A phenylalanine on one of the target's helices sits where a nanobody's framework and two of its loops meet. The target is a bacterial polymerase beta nucleotidyltransferase domain-containing protein, possibly just one domain of it. All structures and binding effects here come from computation rather than measurement.

Target sequence: MGAVDTAIENRARAAVKVLSRFGAVRAAYLFGSHVEGAPDEWSDIDVAVFMEGIEEWDIHQHVAAMALVMAKVGSDVETHLFPVSSLDNPPRASFAQYILRHGIRIFEQQ

Starting nanobody: QVQLQESGGGLVQAGGSLRLSCAASGNTVYLRDLGWYRQAPGKEREFVAAITWGGSTHYADSVKGRFTISRDNAKNTVYLQMNSLKPEDTAVYYCASMNGQYWGQGTQVTVSS

In silico complex, binder last:
């Protein structure tokens, strides 16, 4: 049973909450070593976050979002922002499709 | 404001090796997570490999064990070491952001039998 530690999920959800201040988050998935079963003590927590409007963000919005996640949650949580089109219509054989098939969903907007 | 430039493509015999480079420039916050995709004539583009800023790597099953992605963050450059090349690896190889928003122009790799 490849369950992810609740503490890892809670930290990933905290990052989603921070990012929600910058725009609507549609869904978020854990991926990487914590999901694939080979984490070590300095493994990053990789979170794919599908956000509305990300393709229209300027540099200041990206920097501010990254800085706030680091400050509020920690520098070992890496958020990876994806456009919502990749959630709704993932390009075939794309990394977004890989995440949707193999990642652990930790957030979904109702 | 964002540029991805591939290099290192060429003609190689089956069983041979090539190393592709992707130089990233511009606002590096958009270019933290990078990967390689490829497209053969008449086929859909497919994912090859990706690397996060933190160094986590991911590979398509068709290239695992033969290809290695790496990065040099001081140079803003990502590499794809391709070993044991097969004619089926013939394609235009594109560097791209992991989320698919930014793409290079591509470099041709041709593997002759």
């Amino acid at each position: 049973m490849g369950a992810v530690d609740t503490a890892i999920e809670n930290r990933a959800r905290a990052a989603v909450k921070v990012l929600s201040r910058f725009g609507a988050v549609r869904a978020a998935y854990l991926f990487g070593s914590h999901v694939e079963g080979a984490p070590d003590e300095w493994s990053d927590i990789d979170v794919a976050v599908f956000m509305e409007g990300i393709e229209e963000w300027d540099i200041h919005q990206h920097v501010a979002a990254m800085a706030l996640v680091m400050a509020k949650v920690g520098s070992d949580v890496e958020t990876h922002l994806f456009p919502v089109s990749s959630l709704d219509n993932p390009p075939r054989a794309s990394f977004a499709q890989y995440i949707l098939r193999h990642g652990i969903r930790i957030f979904e907007q109702q | 404001q964002v540029q991805l430039q591939e290099s290192g493509g060429g003609l190689v015999q089956a069983g041979g090796s090539l190393r592709l480079s992707c130089a990233a420039s511009g606002n590096t916050v958009y270019l933290r997570d990078l990967g390689w995709y490829r497209q053969a004539p008449g086929k859909e583009r497919e994912f090859v490999a990706a690397i996060t800023w933190g160094g986590s790597t991911h590979y398509a099953d068709s290239v695992k064990g033969r290809f290695t992605i790496s990065r040099d963050n001081a140079k803003n450059t990502v590499y794809l070491q391709m070993n044991s090349l097969k004619p089926e690896d013939t394609a235009v190889y594109y560097c791209a952001s992991m989320n698919g928003q930014y793409w290079g122009q591509g470099t041709q790799v041709t593997v002759s039998s």

Numbering is sequential along each chain, not by an antibody scheme. That phenylalanine, the target's Phe95, meets the binder's Phe47, His58 and Met98. CDR1 lies against the target's helical Ile59, His62 and Met66, while CDR2 reaches strand residues Asp46, Glu78 and His80. Each variant is built on and compared with the working design, the best so far.

## Variant 1: positions 33 and 98

Asp33Leu replaces a CDR1 acid that hydrogen-bonds to the target's His80 but sits near the like-charged Glu78. Met98Trp enlarges a CDR3 residue resting on the target's Phe82 and Phe95. Computed binding goes down, and no reliable pose emerges. Tryptophan may be too bulky between those rings, though neither swap can be singled out.

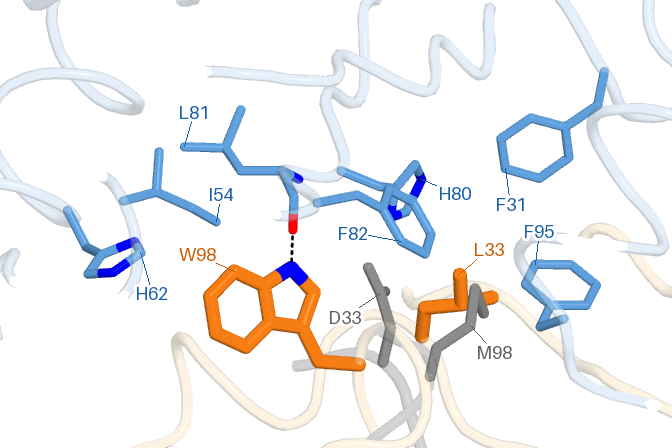
Met98Trp and Asp33Leu near the target's His80, Phe82 and Phe95, with old side chains gray, new ones orange and target residues blue. Each close-up shows one of several predicted models, with close polar atoms joined by dashes; the text counts only contacts that most of the models share.

## Variant 2: positions 27, 30 and 53

Asn27Trp and Tyr30Trp alter CDR1, where both old residues touch the target's Ile59; the tyrosine also hydrogen-bonds to that residue's backbone and contacts His62. Trp53Phe changes a CDR2 residue that grazes the target's Glu78. Computed binding falls, with the binder's placement uncertain. The added indole rings may crowd the helix.

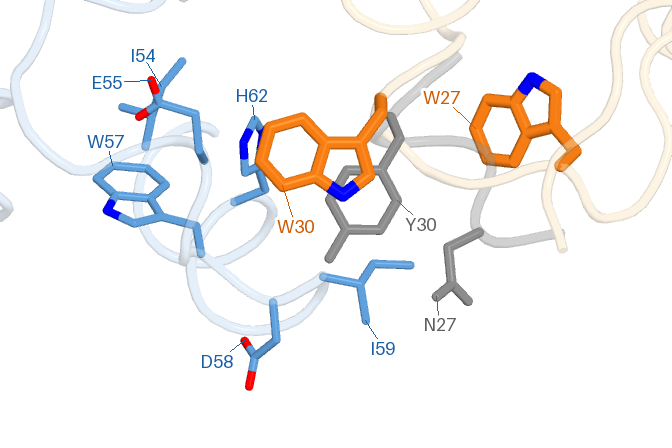
Tyr30Trp and Asn27Trp beside the target's Trp57, Ile59 and His62.

## Variant 3: positions 33, 50 and 54

Asp33Glu lengthens the acid that bonds to the target's His80. In CDR2, Ala50Asn replaces a methyl just reaching the target's Phe95, and Gly54Tyr replaces a glycine whose backbone hydrogen-bonds to Glu78. Down goes computed binding, leaving no trustworthy pose. Glutamate keeps the potential repulsion with Glu78, and the other swaps add bulk where room may be scarce.

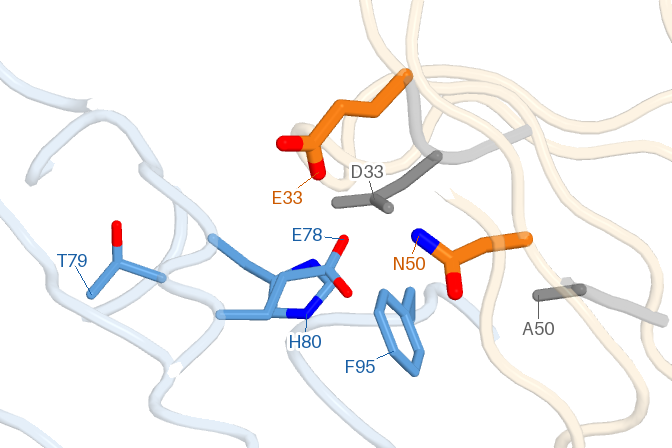
Asp33Glu and Ala50Asn with the target's Glu78, His80 and Phe95.

## Variant 4: position 30

Tyr30Phe removes the hydroxyl from a CDR1 ring that touches the target's Ile59 and His62 and hydrogen-bonds to the Ile59 backbone. Computed binding holds about level, so the swap is not kept. The phenylalanine retains only His62, while the binder's His58 gains contact with the target's Gly32. The hydrogen bond appears dispensable in this setting.

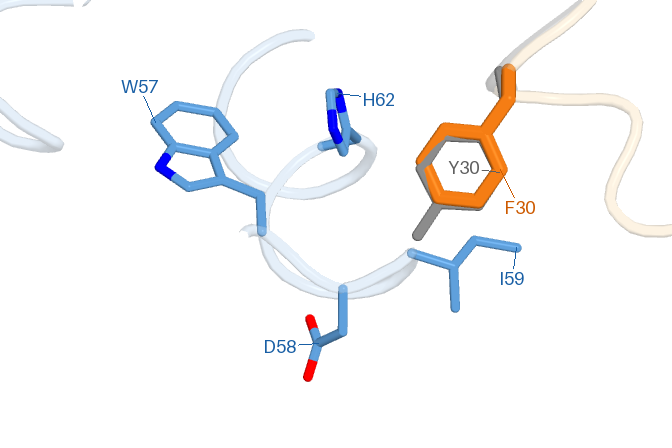
Tyr30Phe next to the target's Ile59 and His62.

## Variant 5: position 52

Thr52Lys puts a long, charged side chain in place of a CDR2 threonine lying against the target's His80. This lowers computed binding, and the complex cannot be modelled with confidence. Nearby target acids might seem to invite lysine, but the spot probably suits something more compact.

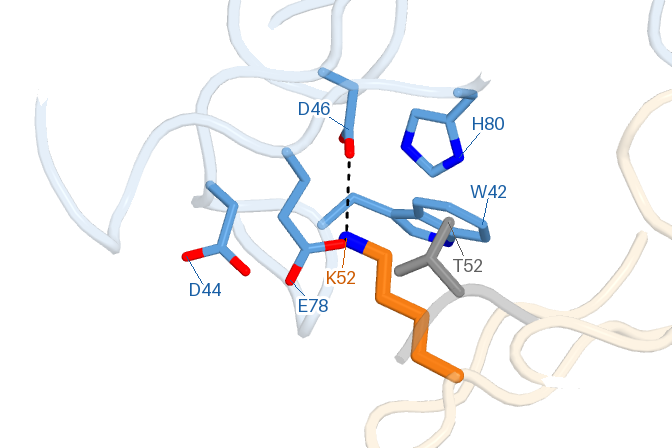
Thr52Lys among the target's Asp44, Asp46, Glu78 and His80.

## Variant 6: position 32

Arg32Gln neutralizes a CDR1 residue that leans on the target's Met66. Computed binding is essentially unchanged, and the starting nanobody remains the working design. Glutamine finds no lasting partner, and the binder's Asp33 is no longer close to the target's Glu78. Relief of that repulsion may offset the lost contact.

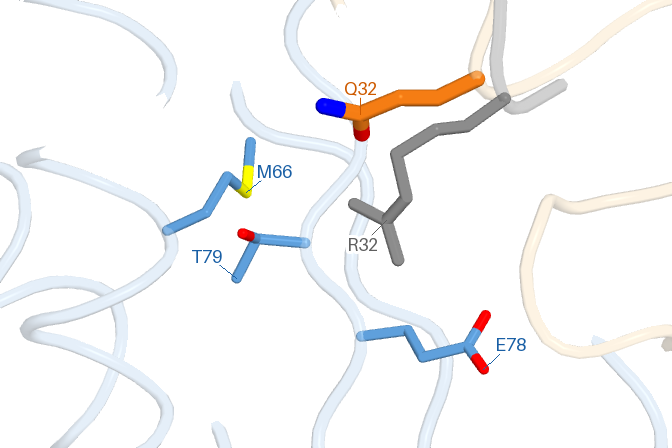
Arg32Gln near the target's Met66 and Glu78.

## Variant 7: positions 27, 54 and 101

Asn27Arg changes a CDR1 contact with the target's Ile59, and Gly54Ser the CDR2 backbone partner of its Glu78. Gln101Arg replaces a CDR3 residue that brushes the target's Ile54 and Glu55. The result is a drop in computed binding, without a dependable pose. Even serine might disturb a turn that relies on glycine, but the cause is unresolved.

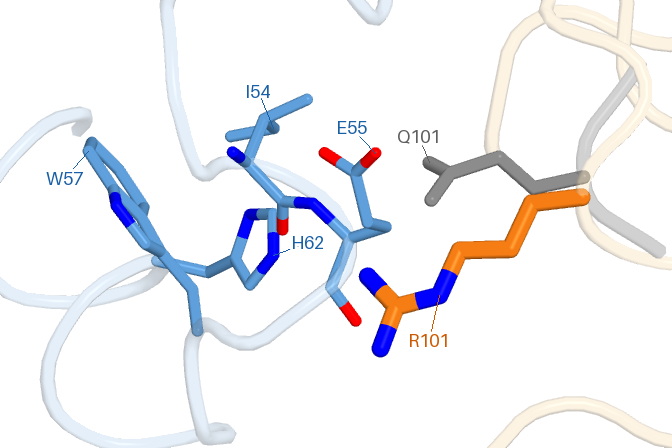
Gln101Arg, with the variant laid onto the earlier design's pose, near the target's Ile54, Glu55, Trp57 and His62.

## Variant 8: positions 30 and 58

Tyr30Phe again trims the ring beside the target's Ile59 and His62. It comes with His58Thr, which shrinks a CDR2 residue touching the target's Phe31 and Phe95. Computed binding goes up, and both swaps enter the working design.

The binder's Phe30 contacts Ile59 and His62, while Thr58 keeps Phe95 and trades Phe31 for the target's Tyr98. Since Tyr30Phe alone made little difference, His58Thr is the likelier source of the gain, perhaps because a smaller side chain fits better against those rings.

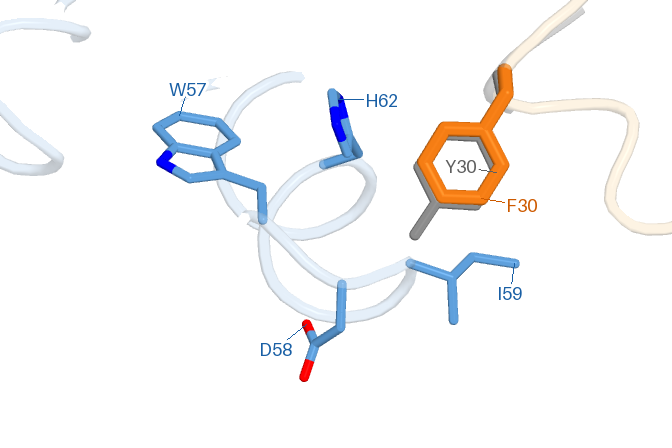
Tyr30Phe alongside the target's Trp57, Ile59 and His62.

## Variant 9: positions 27, 98 and 99

Asn27Phe replaces the CDR1 asparagine on the target's Ile59. In CDR3, Met98Ile alters a contact with the target's Phe31, Phe82 and Phe95, and Asn99His replaces a residue that hydrogen-bonds to the Leu81 backbone and touches Phe82 and Pro83. Computed binding goes down sharply, and no pose is convincing. Branched isoleucine may lack methionine's ability to bend among rings, and histidine may miss the backbone bond.

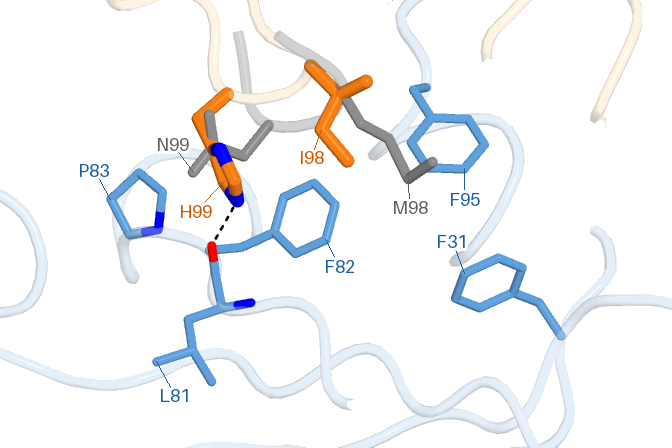
Asn99His and Met98Ile facing the target's Leu81, Phe82, Pro83 and Phe95.

## Variant 10: positions 30, 54 and 101

Phe30Ile removes the ring against the target's Ile59 and His62. Gly54Asp adds an acid where the binder's backbone bonds to the target's Glu78, and Gln101Ile replaces a faint contact with its Glu55. A large fall in computed binding follows, with the pose in doubt. Repulsion from the target's cluster of acids is one plausible contributor.

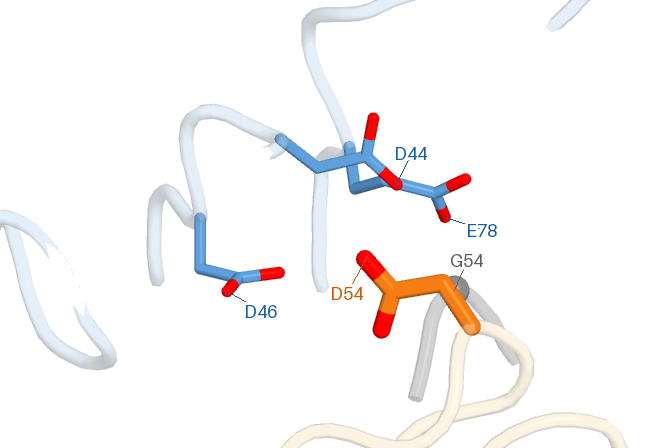
Gly54Asp near the target's Asp44, Asp46 and Glu78.

## Variant 11: positions 30, 52 and 98

Phe30Ile, at the target's Ile59 and His62, is now joined by Thr52Ile and Met98Arg. The old threonine touches the target's Phe31 and His80, and the methionine its Phe31, Phe82 and Phe95. Computed binding drops steeply, and the binder has no settled placement. Burying a charge among phenylalanines is probably costly, although the other swaps may share the blame.

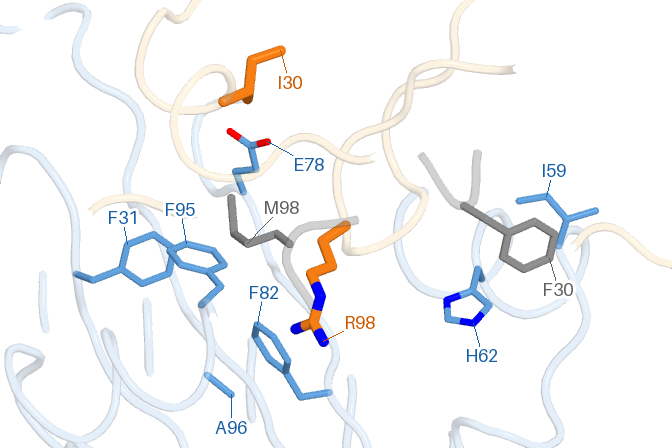
Met98Arg and Phe30Ile with the target's Phe31, Ile59, His62, Phe82 and Phe95.

## Variant 12: positions 30, 33 and 58

Phe30Tyr restores the hydroxyl beside the target's Ile59 and His62. Asp33Leu removes the acid bonded to its His80 and close to Glu78, and Thr58Asn changes the contact with its Phe95 and Tyr98. Computed binding rises greatly, and all three swaps join the working design.

The binder's Leu33 nestles among the target's Phe31, His80, Phe82 and Phe95. Tyr30 hydrogen-bonds to the target's His62, and Asn58 to its Glu36 while keeping both ring contacts. The binder's Phe47 gains the target's Tyr98 and Thr52 gains Asp46, whereas Val29 loses Ile59 and Met98 loses Phe82.

Trading a repelled acid for a hydrocarbon in an aromatic pocket is an attractive explanation, but no swap is isolated. Leu33 also appeared in variant 1, where Trp98 may have competed for the same space.

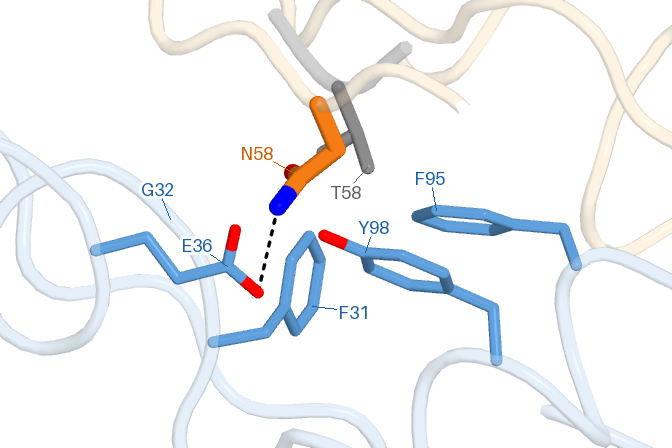
Thr58Asn near the target's Phe31, Glu36, Phe95 and Tyr98.

## Variant 13: positions 29, 32 and 33

Within CDR1, Val29Ile enlarges a contact with the target's His62, Arg32Leu removes what is now a salt bridge to its Glu78, and Leu33Phe puts a ring into the pocket leucine occupies. Computed binding goes far down, with no credible pose. The pocket may be overfilled, and the lost salt bridge could add to the cost.

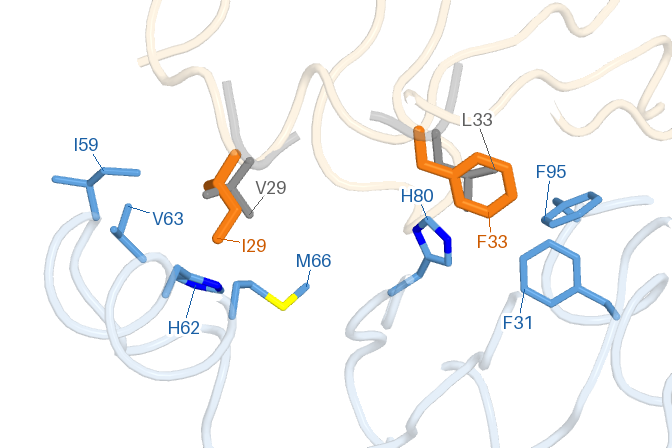
Leu33Phe and Val29Ile against the target's Phe31, His62, His80 and Phe95.

## Variant 14: positions 30 and 33

Tyr30Thr shortens the residue hydrogen-bonded to the target's His62, and Leu33Thr replaces the leucine among its Phe31, His80, Phe82 and Phe95. The pair takes computed binding down a long way.

The binder's Thr30 still touches His62, without the bond. Thr33 hydrogen-bonds to His80 but loses the phenylalanines. The binder's Val29 regains the target's Ile59 and Asn58 bonds to its Tyr98, evidently without compensating. Lost hydrophobic contact is a likely cause, though either swap could be responsible.

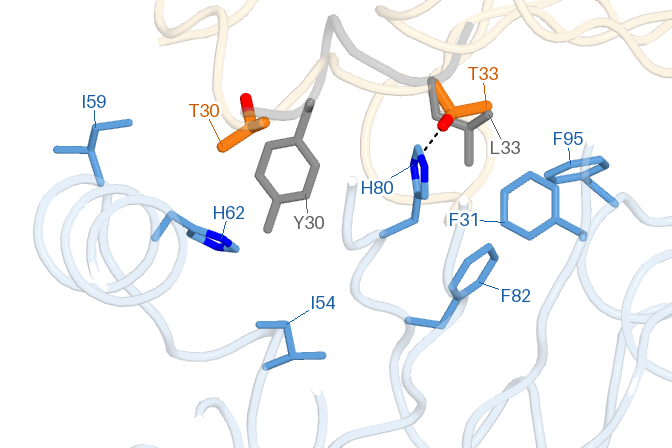
Leu33Thr and Tyr30Thr with the target's Phe31, His62, His80, Phe82 and Phe95.

## Variant 15: position 101

Gln101Arg, this time alone, replaces a CDR3 glutamine that now just skims the target's Pro83. Computed binding goes up, and the working design takes the arginine.

It only brushes the target's Ile54, Glu55, Trp57 and His62. The binder's Val29 gains the target's Val63, and Tyr30 recovers its contact and backbone bond with Ile59, while Asn58 loses its bond to Glu36. Attraction to Glu55 or a better-seated CDR1 may help, but the arginine's light contacts do not establish why. The drop in variant 7 may reflect its companion swaps or the earlier background.

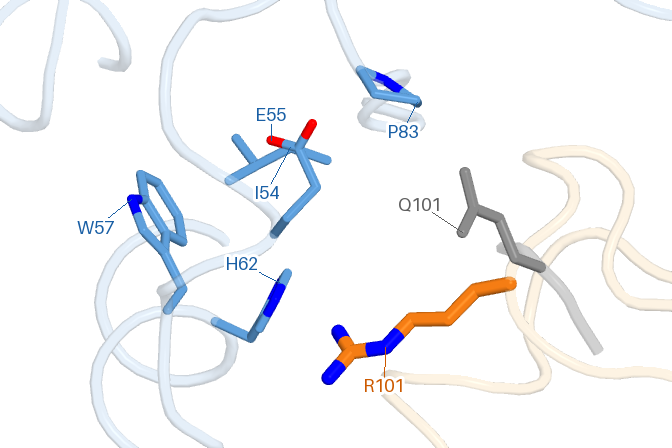
Gln101Arg near the target's Ile54, Glu55, Trp57, His62 and Pro83.

## Variant 16: positions 52 and 54

Thr52Phe replaces the CDR2 threonine against the target's Phe31, Asp46 and His80. Gly54His replaces a glycine now only grazing its Asp44 and Glu78. Computed binding plunges, and the pose becomes unreliable. As with earlier swaps at these positions, the loop may lack room for larger side chains.

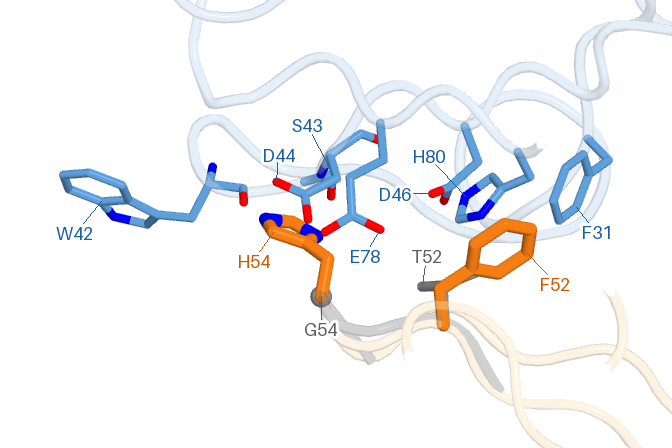
Thr52Phe and Gly54His, with the variant laid onto the earlier design's pose, near the target's Asp44, Asp46, Glu78 and His80.

## Variant 17: position 59

Tyr59Pro changes a CDR2 residue in slight contact with the target's Tyr98. Computed binding goes down. Proline keeps that slight contact and the binder's Asn58 regains its bond to the target's Glu36, so the contacts do not explain the loss. Proline may instead strain the nanobody's own strand.

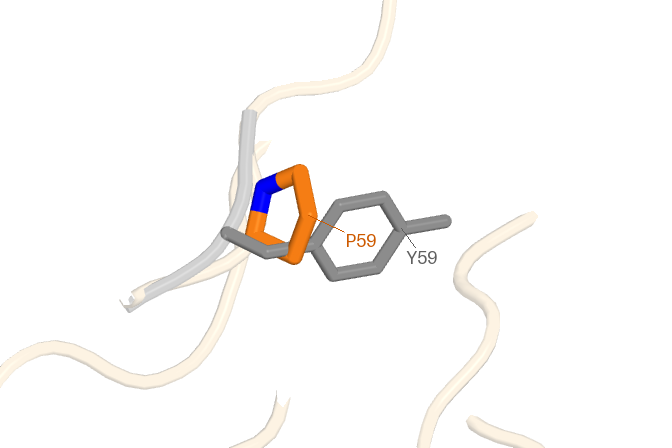
Tyr59Pro, with no target residue close enough to be drawn.

## What the target wants

The best design is variant 15, which differs from the start by Asp33Leu, His58Asn and Gln101Arg. Its computed binding is far higher, and its interface is confidently predicted.

Final nanobody: QVQLQESGGGLVQAGGSLRLSCAASGNTVYLRLLGWYRQAPGKEREFVAAITWGGSTNYADSVKGRFTISRDNAKNTVYLQMNSLKPEDTAVYYCASMNGRYWGQGTQVTVSS

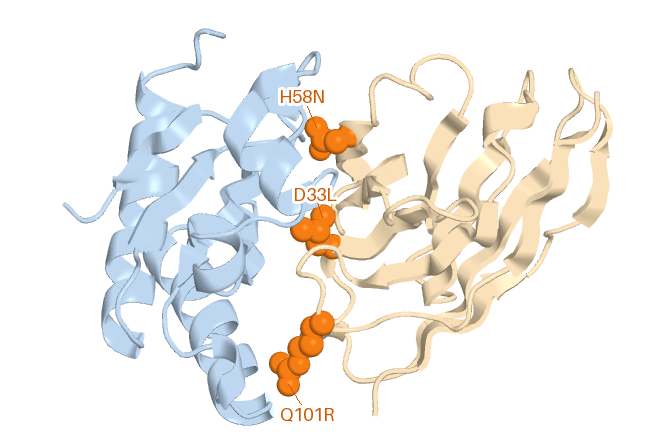
The whole final complex, with the target pale blue, the binder pale orange and side chains that differ from the start as orange spheres.

The predictions favor hydrophobic cover for the target's Phe31, His80, Phe82 and Phe95, with leucine at binder position 33 and flexible methionine at 98. At 58 they favor a small polar residue, asparagine or threonine, against the target's Phe95 and Tyr98. Along the helix bearing Ile59 and His62, they favor tyrosine or phenylalanine at binder position 30, with Asn27 and Val29 beside it and arginine at 101.

Other binder residues anchor the modelled pose: Arg32 pairs with the target's Glu78, Ser56 bonds to Asp46, and Asn99 to the Leu81 backbone. The framework, never varied, also contributes, with Tyr37 and Phe47 bonding to the target's backbone at Phe95 and Ala93, and Glu44 pairing with its Arg92.

The predictions disfavor lysine at binder position 52 and proline at 59, each tested alone. Less certainly, because the swaps came in groups, they argue against larger residues at 27, 52 and 54, acids near the target's Glu78, a ring or a polar residue at 33, tryptophan or a non-aromatic residue at 30, and bulk, branching or charge at 98.